Mutating a minibinder against a viral DUF4433 domain-containing protein

The target is a DUF4433 domain-containing protein from a viral metagenome.

Target sequence: MRIKLYHFTSRHHIRGCIKEGLKFGHIPVSIDPPKIIPGYQWLTKNKSFEQEWEKYSSLKYRRNYYQITIIIPKKYQKNLYKWLFFCKNTTNPEIINASKTLNMFGDPHKWYIYRGIVSPDWFVKVNINPEYTKSGRGLRIW

Starting binder sequence: MLKEEIFDTKKEAEEWVEENEEEIKEAAKEMGHDNYDLMVIRVYIEEDGEEKMRYTAIAESEEPQ

The two are predicted to dock like this:
């Protein structure tokens, strides 16, 4: 099955993505104390730059500057999971508990995770958020 | 230091990178390292409801952590 998925990222991270792919993603499982499960990359079927998780970000930079369109080859799709299906089938209590909070923000039925590195060879297209290109000439890119 | 600019053609973006390489190298040396990066990326932007292909040129020197 061919499925287009999207990853949104910042000006600070786009070069790493293009060079090495998506490799530093994680599942956040606790805020206090902070805890993550590394090795999972987040993807969405929602192509809109208006992502709910970006609205609540306190980061100084925008994580929705670039949209990367990705098609994962069939032979690697065994590492790709719909997020809600992953939550239903996991026995890890940290993920089960954290998903209750995570699923309140955004559109979780459109979320996917990929276990491993999403190869840059699978990137089809890169788009820039039109909010950052509206003025055209002399536009300063953040 | 991060510098970037969008161009209509790949050649223009590549020329920009070449013109800015020495500045980025010097920025890295002033911060005590030799880590810098230069890249040209094909990107798409929306202008007046139309999707246009452009090229982002990037020159970056890592900041000290």
């Amino acid at each position: 099955m061919r499925i287009k998925l999207y990853h949104f990222t910042s000006r600070h991270h786009i070069r790493g993505c293009i060079k090495e792919g998506l490799k530093f993603g994680h599942i956040p499982v606790s805020i206090d104390p902070p805890k993550i499960i590394p090795g999972y990359q987040w993807l969405t079927k929602n192509k809109s730059f208006e992502q709910e998780w970006e609205k609540y970000s306190s980061l100084k930079y925008r994580r929705n500057y670039y949209q990367i369109t990705i098609i994962i080859p069939k032979k690697y799709q065994k590492n790709l999971y719909k997020w809600l299906f992953f939550c239903k089938n996991t026995t890890n209590p940290e993920i089960i508990n954290a998903s209750k909070t995570l699923n309140m923000f955004g559109d979780p039925h459109k979320w996917y995770i990929y276990r491993g590195i999403v190869s840059p060879d699978w990137f089809v297209k890169v788009n820039i958020n039109p909010e950052y290109t509206k003025s055209g000439r002399g536009l300063r890119i953040w | 230091m991060l510098k970037e600019e969008i161009f209509d053609t790949k050649k223009e973006a590549e020329e920009w990178v070449e013109e800015n390489e020495e500045e980025i190298k010097e920025a890295a040396k002033e911060m005590g390292h030799d880590n810098y990066d230069l890249m040209v990326i094909r990107v798409y932007i929306e202008e007046d409801g139309e999707e246009k292909m452009r090229y982002t040129a990037i020159a970056e020197s890592e900041e000290p952590q």

All the structures and binding effects described here are predicted by computation, and none has been measured.

The first mutant combines Glu4→Met and Arg42→Phe. Introduced into the starting design, our initial reference, the pair produces a large predicted loss in binding. Binder Glu4, on the first strand, forms a salt bridge with target Arg11, hydrogen-bonds to target Tyr66 and lies against target Ile141. Binder Arg42, on the second strand, only grazes target Val126. The mutant has no reliable placement on the target, so we cannot read its new contacts. Methionine cannot replace the charge of a carboxylate, which makes position 4 the natural suspect, but the two mutations cannot be separated here.

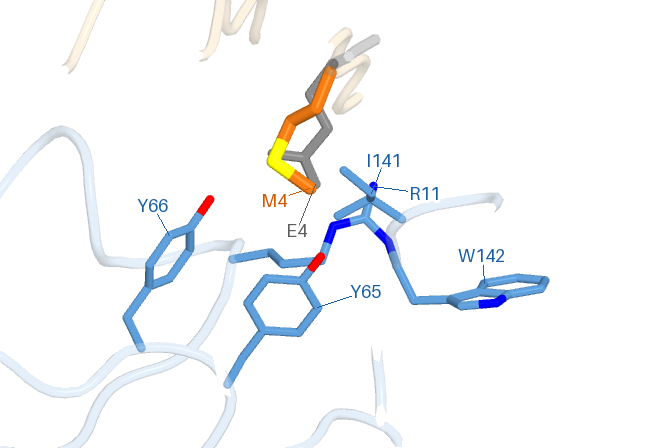
Glu4→Met, overlaid on the reference pose near target Arg11, Tyr65, Tyr66, Ile141 and Trp142, with the old side chain gray, the new one orange and target residues blue. Throughout, dashed lines are the polar contacts of just the one model drawn; a bond that most other predictions lack is treated as absent in the text.

Relative to the reference, Ile6→Ser weakens the predicted association. The isoleucine, also on the first strand, rests against target Ile128 and Ile141, whereas serine just brushes Ile128. Binder Glu4, Tyr44 and Ile45 pick up contacts elsewhere, but these do not make up the difference. A small polar side chain is probably a poor cover for this hydrophobic patch, and Ile6 stays.

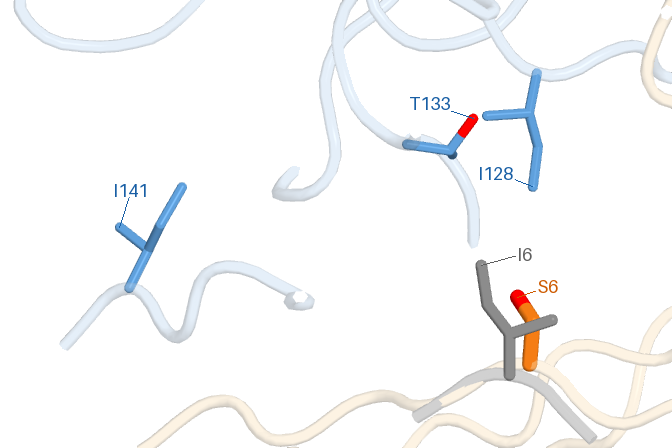
Ile6→Ser, shown with target Ile128, Thr133 and Ile141.

Once Arg42→Glu and Glu51→Lys are made, the binder is expected to grip the target far more loosely than the reference does. Both reverse a charge, and the resulting complex is too uncertain to interpret. Arg42 has little contact to lose, while Glu51, on the binder's third strand, makes a salt bridge to target Lys125 and a hydrogen bond to target Asn127. That points toward position 51, although this mutant alone cannot settle it.

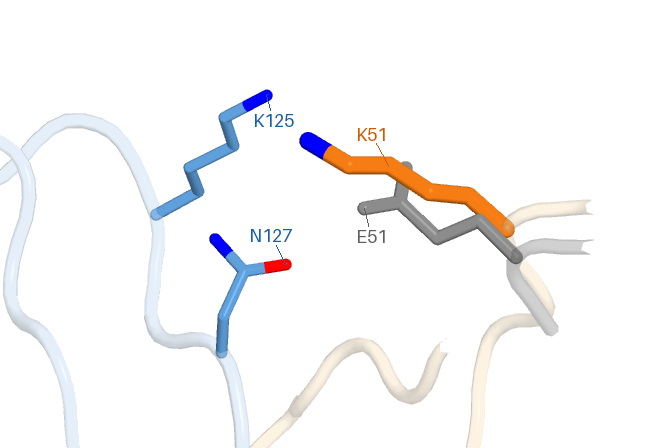
Glu51→Lys, shown with target Lys125 and Asn127.

For Val43→Ala with Tyr44→Gln, predicted affinity is greatly diminished. In the reference, binder Val43 sits against target Val126 and Ile128. Its neighbor Tyr44 lays its ring along target Lys125, while its backbone hydrogen-bonds to the backbone of Val126 and Ile128, pairing the binder's second strand with a target strand. The mutant finds no convincing pose. Both mutations remove nonpolar surface from this pairing, and either or both could be responsible.

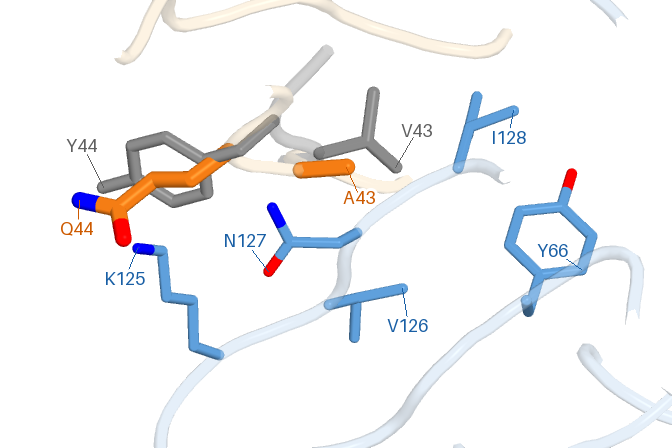
Val43→Ala and Tyr44→Gln, overlaid on the reference pose near target Tyr66, Lys125, Val126, Asn127 and Ile128.

Here Glu51→Lys, on its own, sharply lowers predicted binding. Again there is no dependable pose, so this mutation is enough to do the damage without Arg42→Glu. The likely reason is electrostatic: the acid that paired with target Lys125 becomes a positive charge beside another positive charge. The starting design remains the reference.

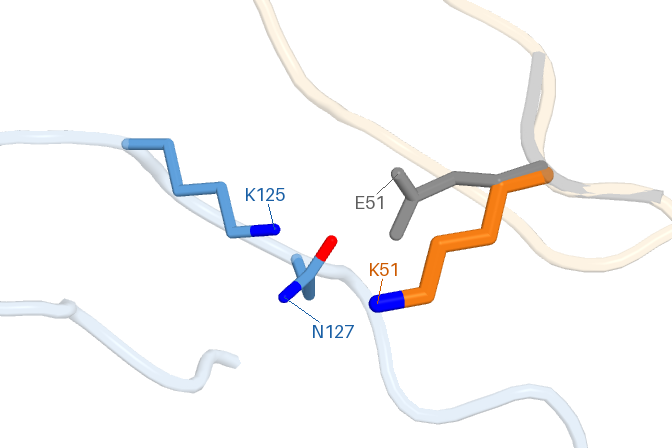
Glu51→Lys as a single mutation, with target Lys125 and Asn127.

Given Glu62→Ile, the mutant is expected to surpass the reference in binding. The glutamate, on the third strand, has no lasting contact with the target, while isoleucine settles against target Arg15. Arginine has a nonpolar stem beneath its charged tip, and a hydrophobic side chain can make good use of it. Binder Leu2 also reaches target His12, Ile45 meets target Pro130 and Thr56 hydrogen-bonds to target Tyr66, so some of the gain may be indirect. This mutant becomes the reference.

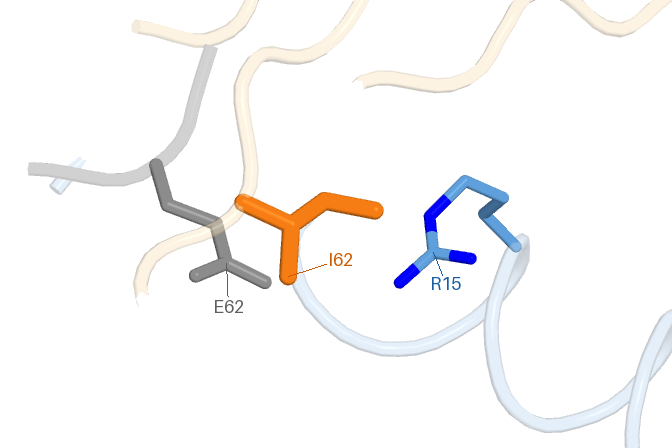
Glu62→Ile, shown with target Arg15.

Introduced into this reference, Glu4→Tyr and Tyr44→Gln produce a large loss in predicted binding. No trustworthy arrangement of the complex emerges. Tyrosine at position 4 can still hydrogen-bond, but it is bulky and cannot form the salt bridge to target Arg11. Glutamine at position 44 gives up the ring that lay on target Lys125. With both sites altered, the loss cannot be assigned to either.

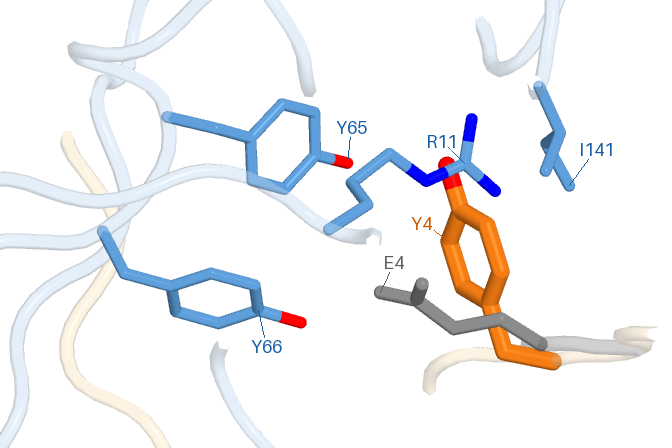
Glu4→Tyr, overlaid on the reference pose near target Arg11, Tyr65, Tyr66 and Ile141.

Relative to the reference, Val43→Ala alone weakens the modelled association. Alanine still touches target Val126 and Ile128, so the contact partners do not explain the result. Presumably a lone methyl group fills the space less well than valine, and alanine is also less inclined to form a strand. Val43 is kept.

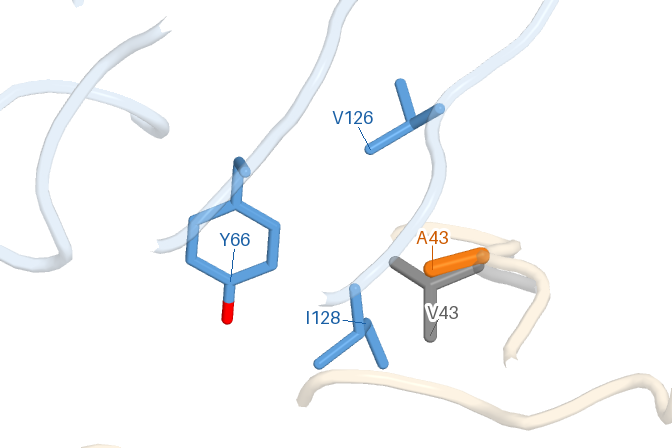
Val43→Ala, shown with target Tyr66, Val126 and Ile128.

Once Glu60→Gln is made, the binder is predicted to grip the target more tightly. The glutamate, on the third strand, lies against target Arg15 and forms a salt bridge with it. Glutamine instead hydrogen-bonds to the backbone of target His12, and the contacts of binder Ile45 with Pro130 and Thr56 with Tyr66 disappear. A tally of contacts would not anticipate this gain. One reading is that Arg15, already paired with binder Asp37, has little need of another acid, while a neutral amide is cheaper to take out of water and can donate a hydrogen bond. The reference now carries Gln60 and Ile62.

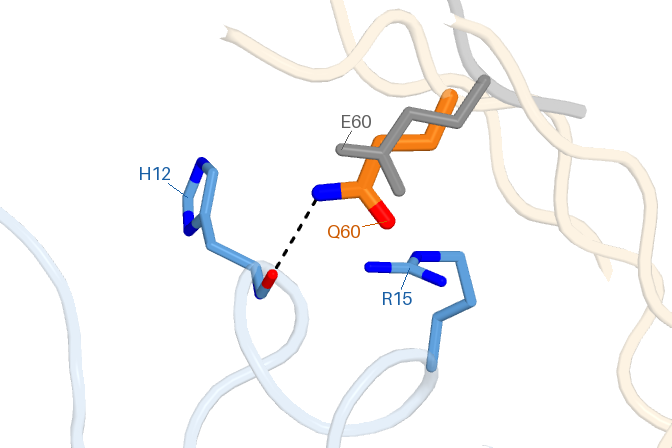
Glu60→Gln, shown with target His12 and Arg15.

With Glu4→Gly, computed affinity is greatly diminished. In the current reference the glutamate holds target Arg11 by a salt bridge and hydrogen-bonds to target Tyr65 and Tyr66. Glycine makes only glancing contact with target Arg11, Gly138 and Leu139, and the binder shifts, bringing its Glu5 against Leu139. This single mutation suggests that Glu4 anchors the first strand, though the flexibility of glycine may add to the loss. It also fits the earlier mutants with methionine or tyrosine here, neither of which supplies the charge.

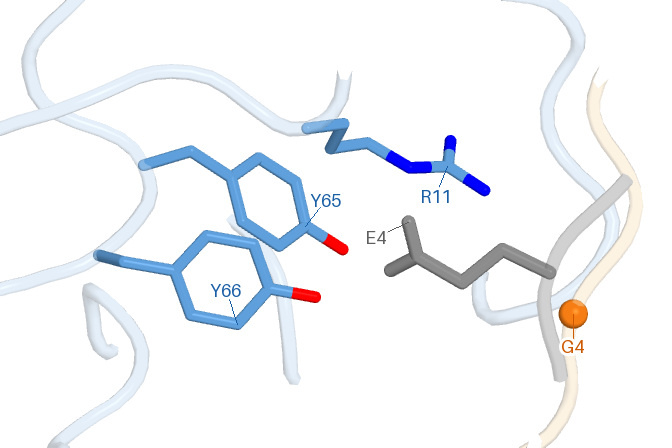
Glu4→Gly, shown with target Arg11, Tyr65 and Tyr66.

Here Ile6→Gly and Tyr44→Leu together lower predicted binding severely. The binder's position becomes uncertain. Glycine removes the side chain that covers target Ile128, and leucine puts a branched group where a flat ring met target Lys125. Since shrinking position 6 was already costly with serine, this mutant says little about leucine itself.

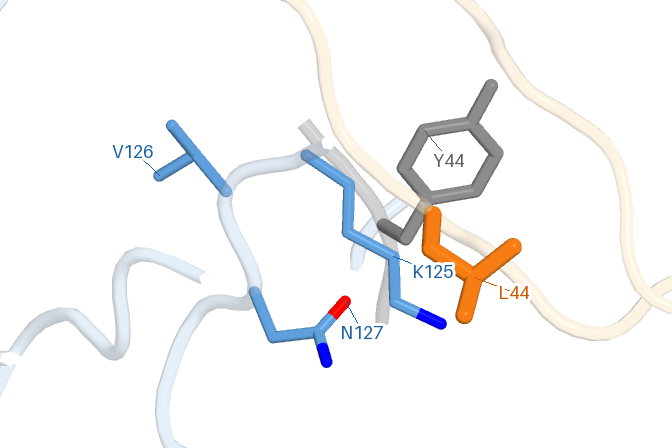
Tyr44→Leu, shown with target Lys125, Val126 and Asn127.

Given Tyr44→Glu, the mutant is expected to fall far short of the reference. The backbone hydrogen bonds to target Val126 and Ile128 survive, the glutamate forms a salt bridge with target Lys125, and binder Ile41 gains contact with target Ile14. What goes is the ring lying along the lysine. That broad contact seems to be worth much more than the new charge pair, perhaps because binder Glu51 already offers Lys125 an acid.

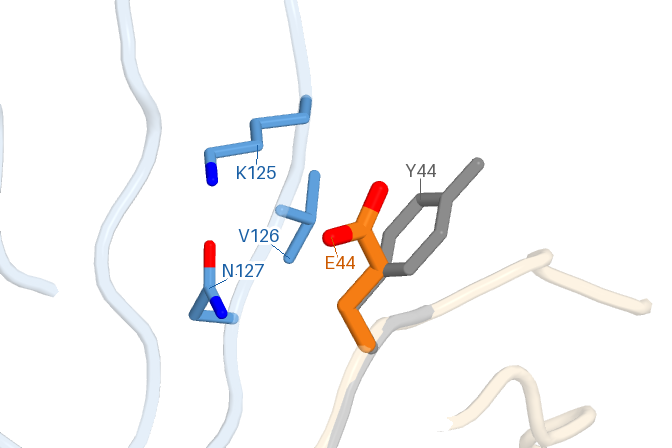
Tyr44→Glu, shown with target Lys125, Val126 and Asn127.

Introduced by itself, Tyr44→Gln produces a large predicted loss in binding. The strands stay paired, and glutamine hydrogen-bonds to target Lys125 in place of the tyrosine's packing. Because a neutral residue also does badly, the extra negative charge is unlikely to be the whole problem with glutamate. The common factor is the missing ring, whose loss may also account for much of the harm in the earlier double mutants containing Gln44.

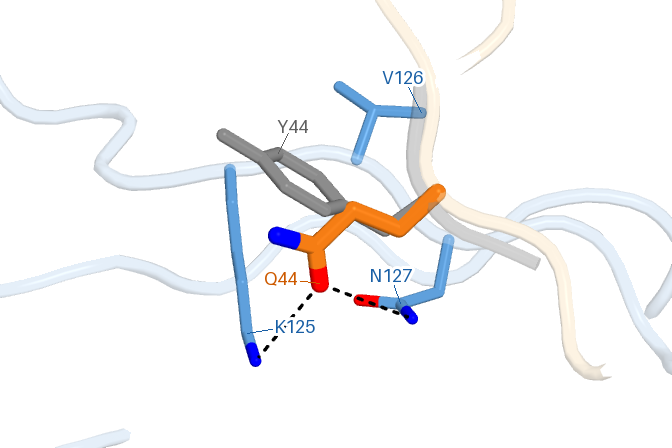
Tyr44→Gln, shown with target Lys125, Val126 and Asn127.

Relative to the reference, Ile41→Ser with Tyr44→Phe greatly weakens the predicted association. This mutant has no well-defined pose. Phenylalanine keeps the ring at position 44 and drops only the hydroxyl, whereas serine removes the hydrophobic contact between binder Ile41, on the second strand, and target Ile18 in a helix. Position 41 is the more obvious suspect, but neither mutation is tested alone, and the tyrosine hydroxyl could matter too.

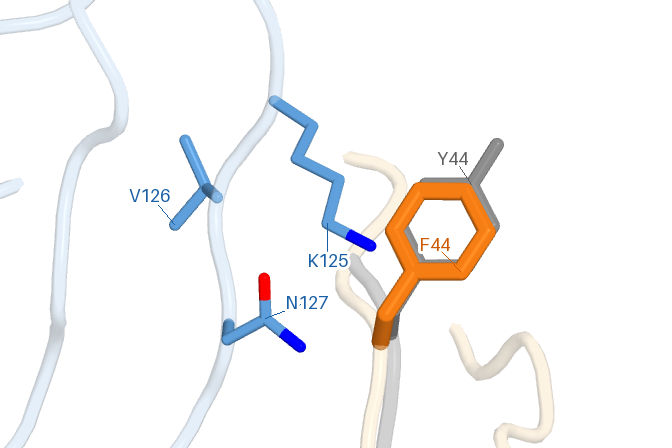
Tyr44→Phe, shown with target Lys125, Val126 and Asn127.

Once Met39→Ile is made, the binder is expected to grip about as tightly as the reference does. The methionine, on the second strand, lies against target Arg15 and Ile18. Isoleucine keeps these contacts and reaches target Lys19, while binder Ile41 now touches target Ile14. Either hydrophobic shape appears to suit this face of the helix. The added contacts bring no clear advantage, and Met39 remains.

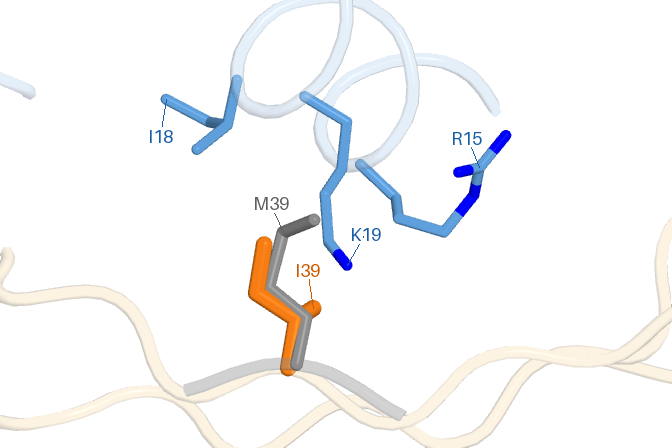
Met39→Ile, shown with target Arg15, Ile18 and Lys19.

For Asp8→Lys with Glu46→Gln, predicted affinity is improved. Binder position 8 is in a loop and makes no persistent target contact as either residue. At position 46, on the second strand, glutamate barely reaches target Pro130, while glutamine rests against it. A neutral amide may sit more comfortably on the nonpolar proline ring. The pair also makes the binder less negative, however, and position 8 could act through charge or the fold, so the credit belongs to the two together. Both enter the reference.

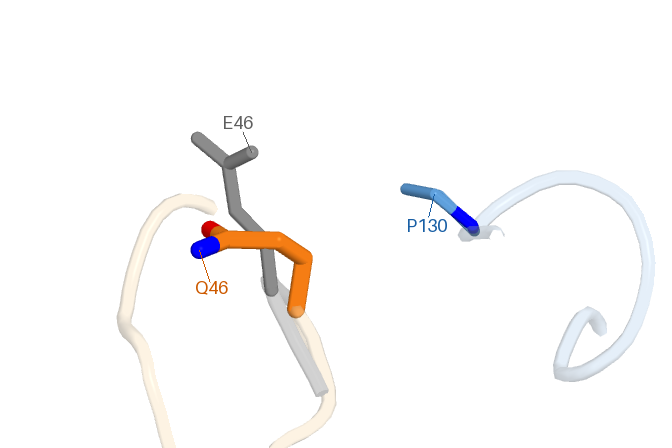
Glu46→Gln, shown with target Pro130.

Here Lys3→Leu and Ala57→Gly keep predicted binding roughly steady. Binder Lys3, on the first strand, has no stable target contact, while leucine lies against target Arg140. Binder Met1 also meets target Trp142, and the backbones of binder Leu2 and Glu4 hydrogen-bond to those of target Ile141 and Leu139, respectively. Position 57, on the third strand, makes no steady contact before or after. Glycine might loosen the binder's sheet and offset a gain, but the contacts do not explain why the larger interface brings no benefit. Neither mutation is carried forward.

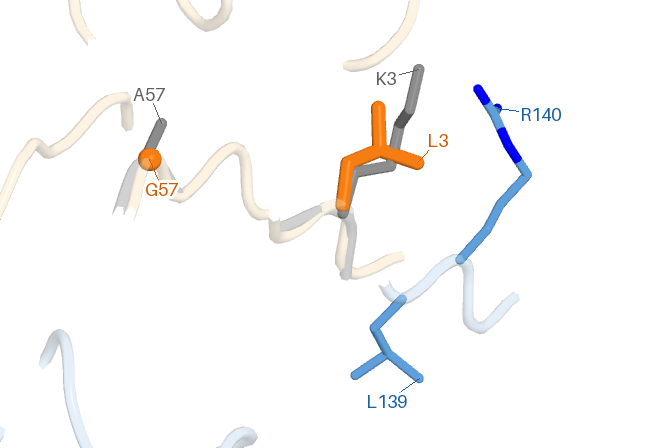
Lys3→Leu and Ala57→Gly, shown with target Leu139 and Arg140.

The best design overall therefore carries Asp8→Lys, Glu46→Gln, Glu60→Gln and Glu62→Ile. It is predicted to bind far better than the starting design, and its interface is modelled with confidence.

Final binder sequence: MLKEEIFKTKKEAEEWVEENEEEIKEAAKEMGHDNYDLMVIRVYIQEDGEEKMRYTAIAQSIEPQ

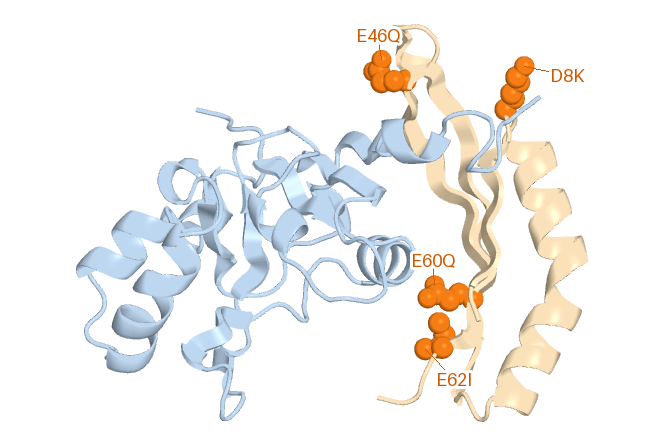
The whole final complex, with the target pale blue, the binder pale orange and the side chains that differ from the start as orange spheres.

Against this target, the predictions favor a binder strand that pairs with the backbone of target Val126 and Ile128, with tyrosine at binder position 44 lying along target Lys125. Hydrophobic side chains should flank it, with Val43 and Ile6 covering the target's Val126 and Ile128 patch and Ile45 contributing contact, though untested. The acids to keep are binder Glu4, facing target Arg11 and Tyr66, and Glu51, facing target Lys125. Binder Asp37 pairs with target Arg15 and Lys19, but its importance is also untested.

Along the target helix bearing Arg15 and Ile18, the predictions favor nonpolar contact: methionine or isoleucine at binder position 39, isoleucine at 62 and probably isoleucine at 41. Glutamine is preferred to glutamate at 60, beside target His12, and at 46, beside target Pro130, where the evidence comes only in combination with Lys8. The things to avoid are shrinking positions 6 and 43, stripping the acid from 4, placing a positive charge at 51, and trading the ring at 44 for a polar side chain, even one that makes a new salt bridge or hydrogen bond.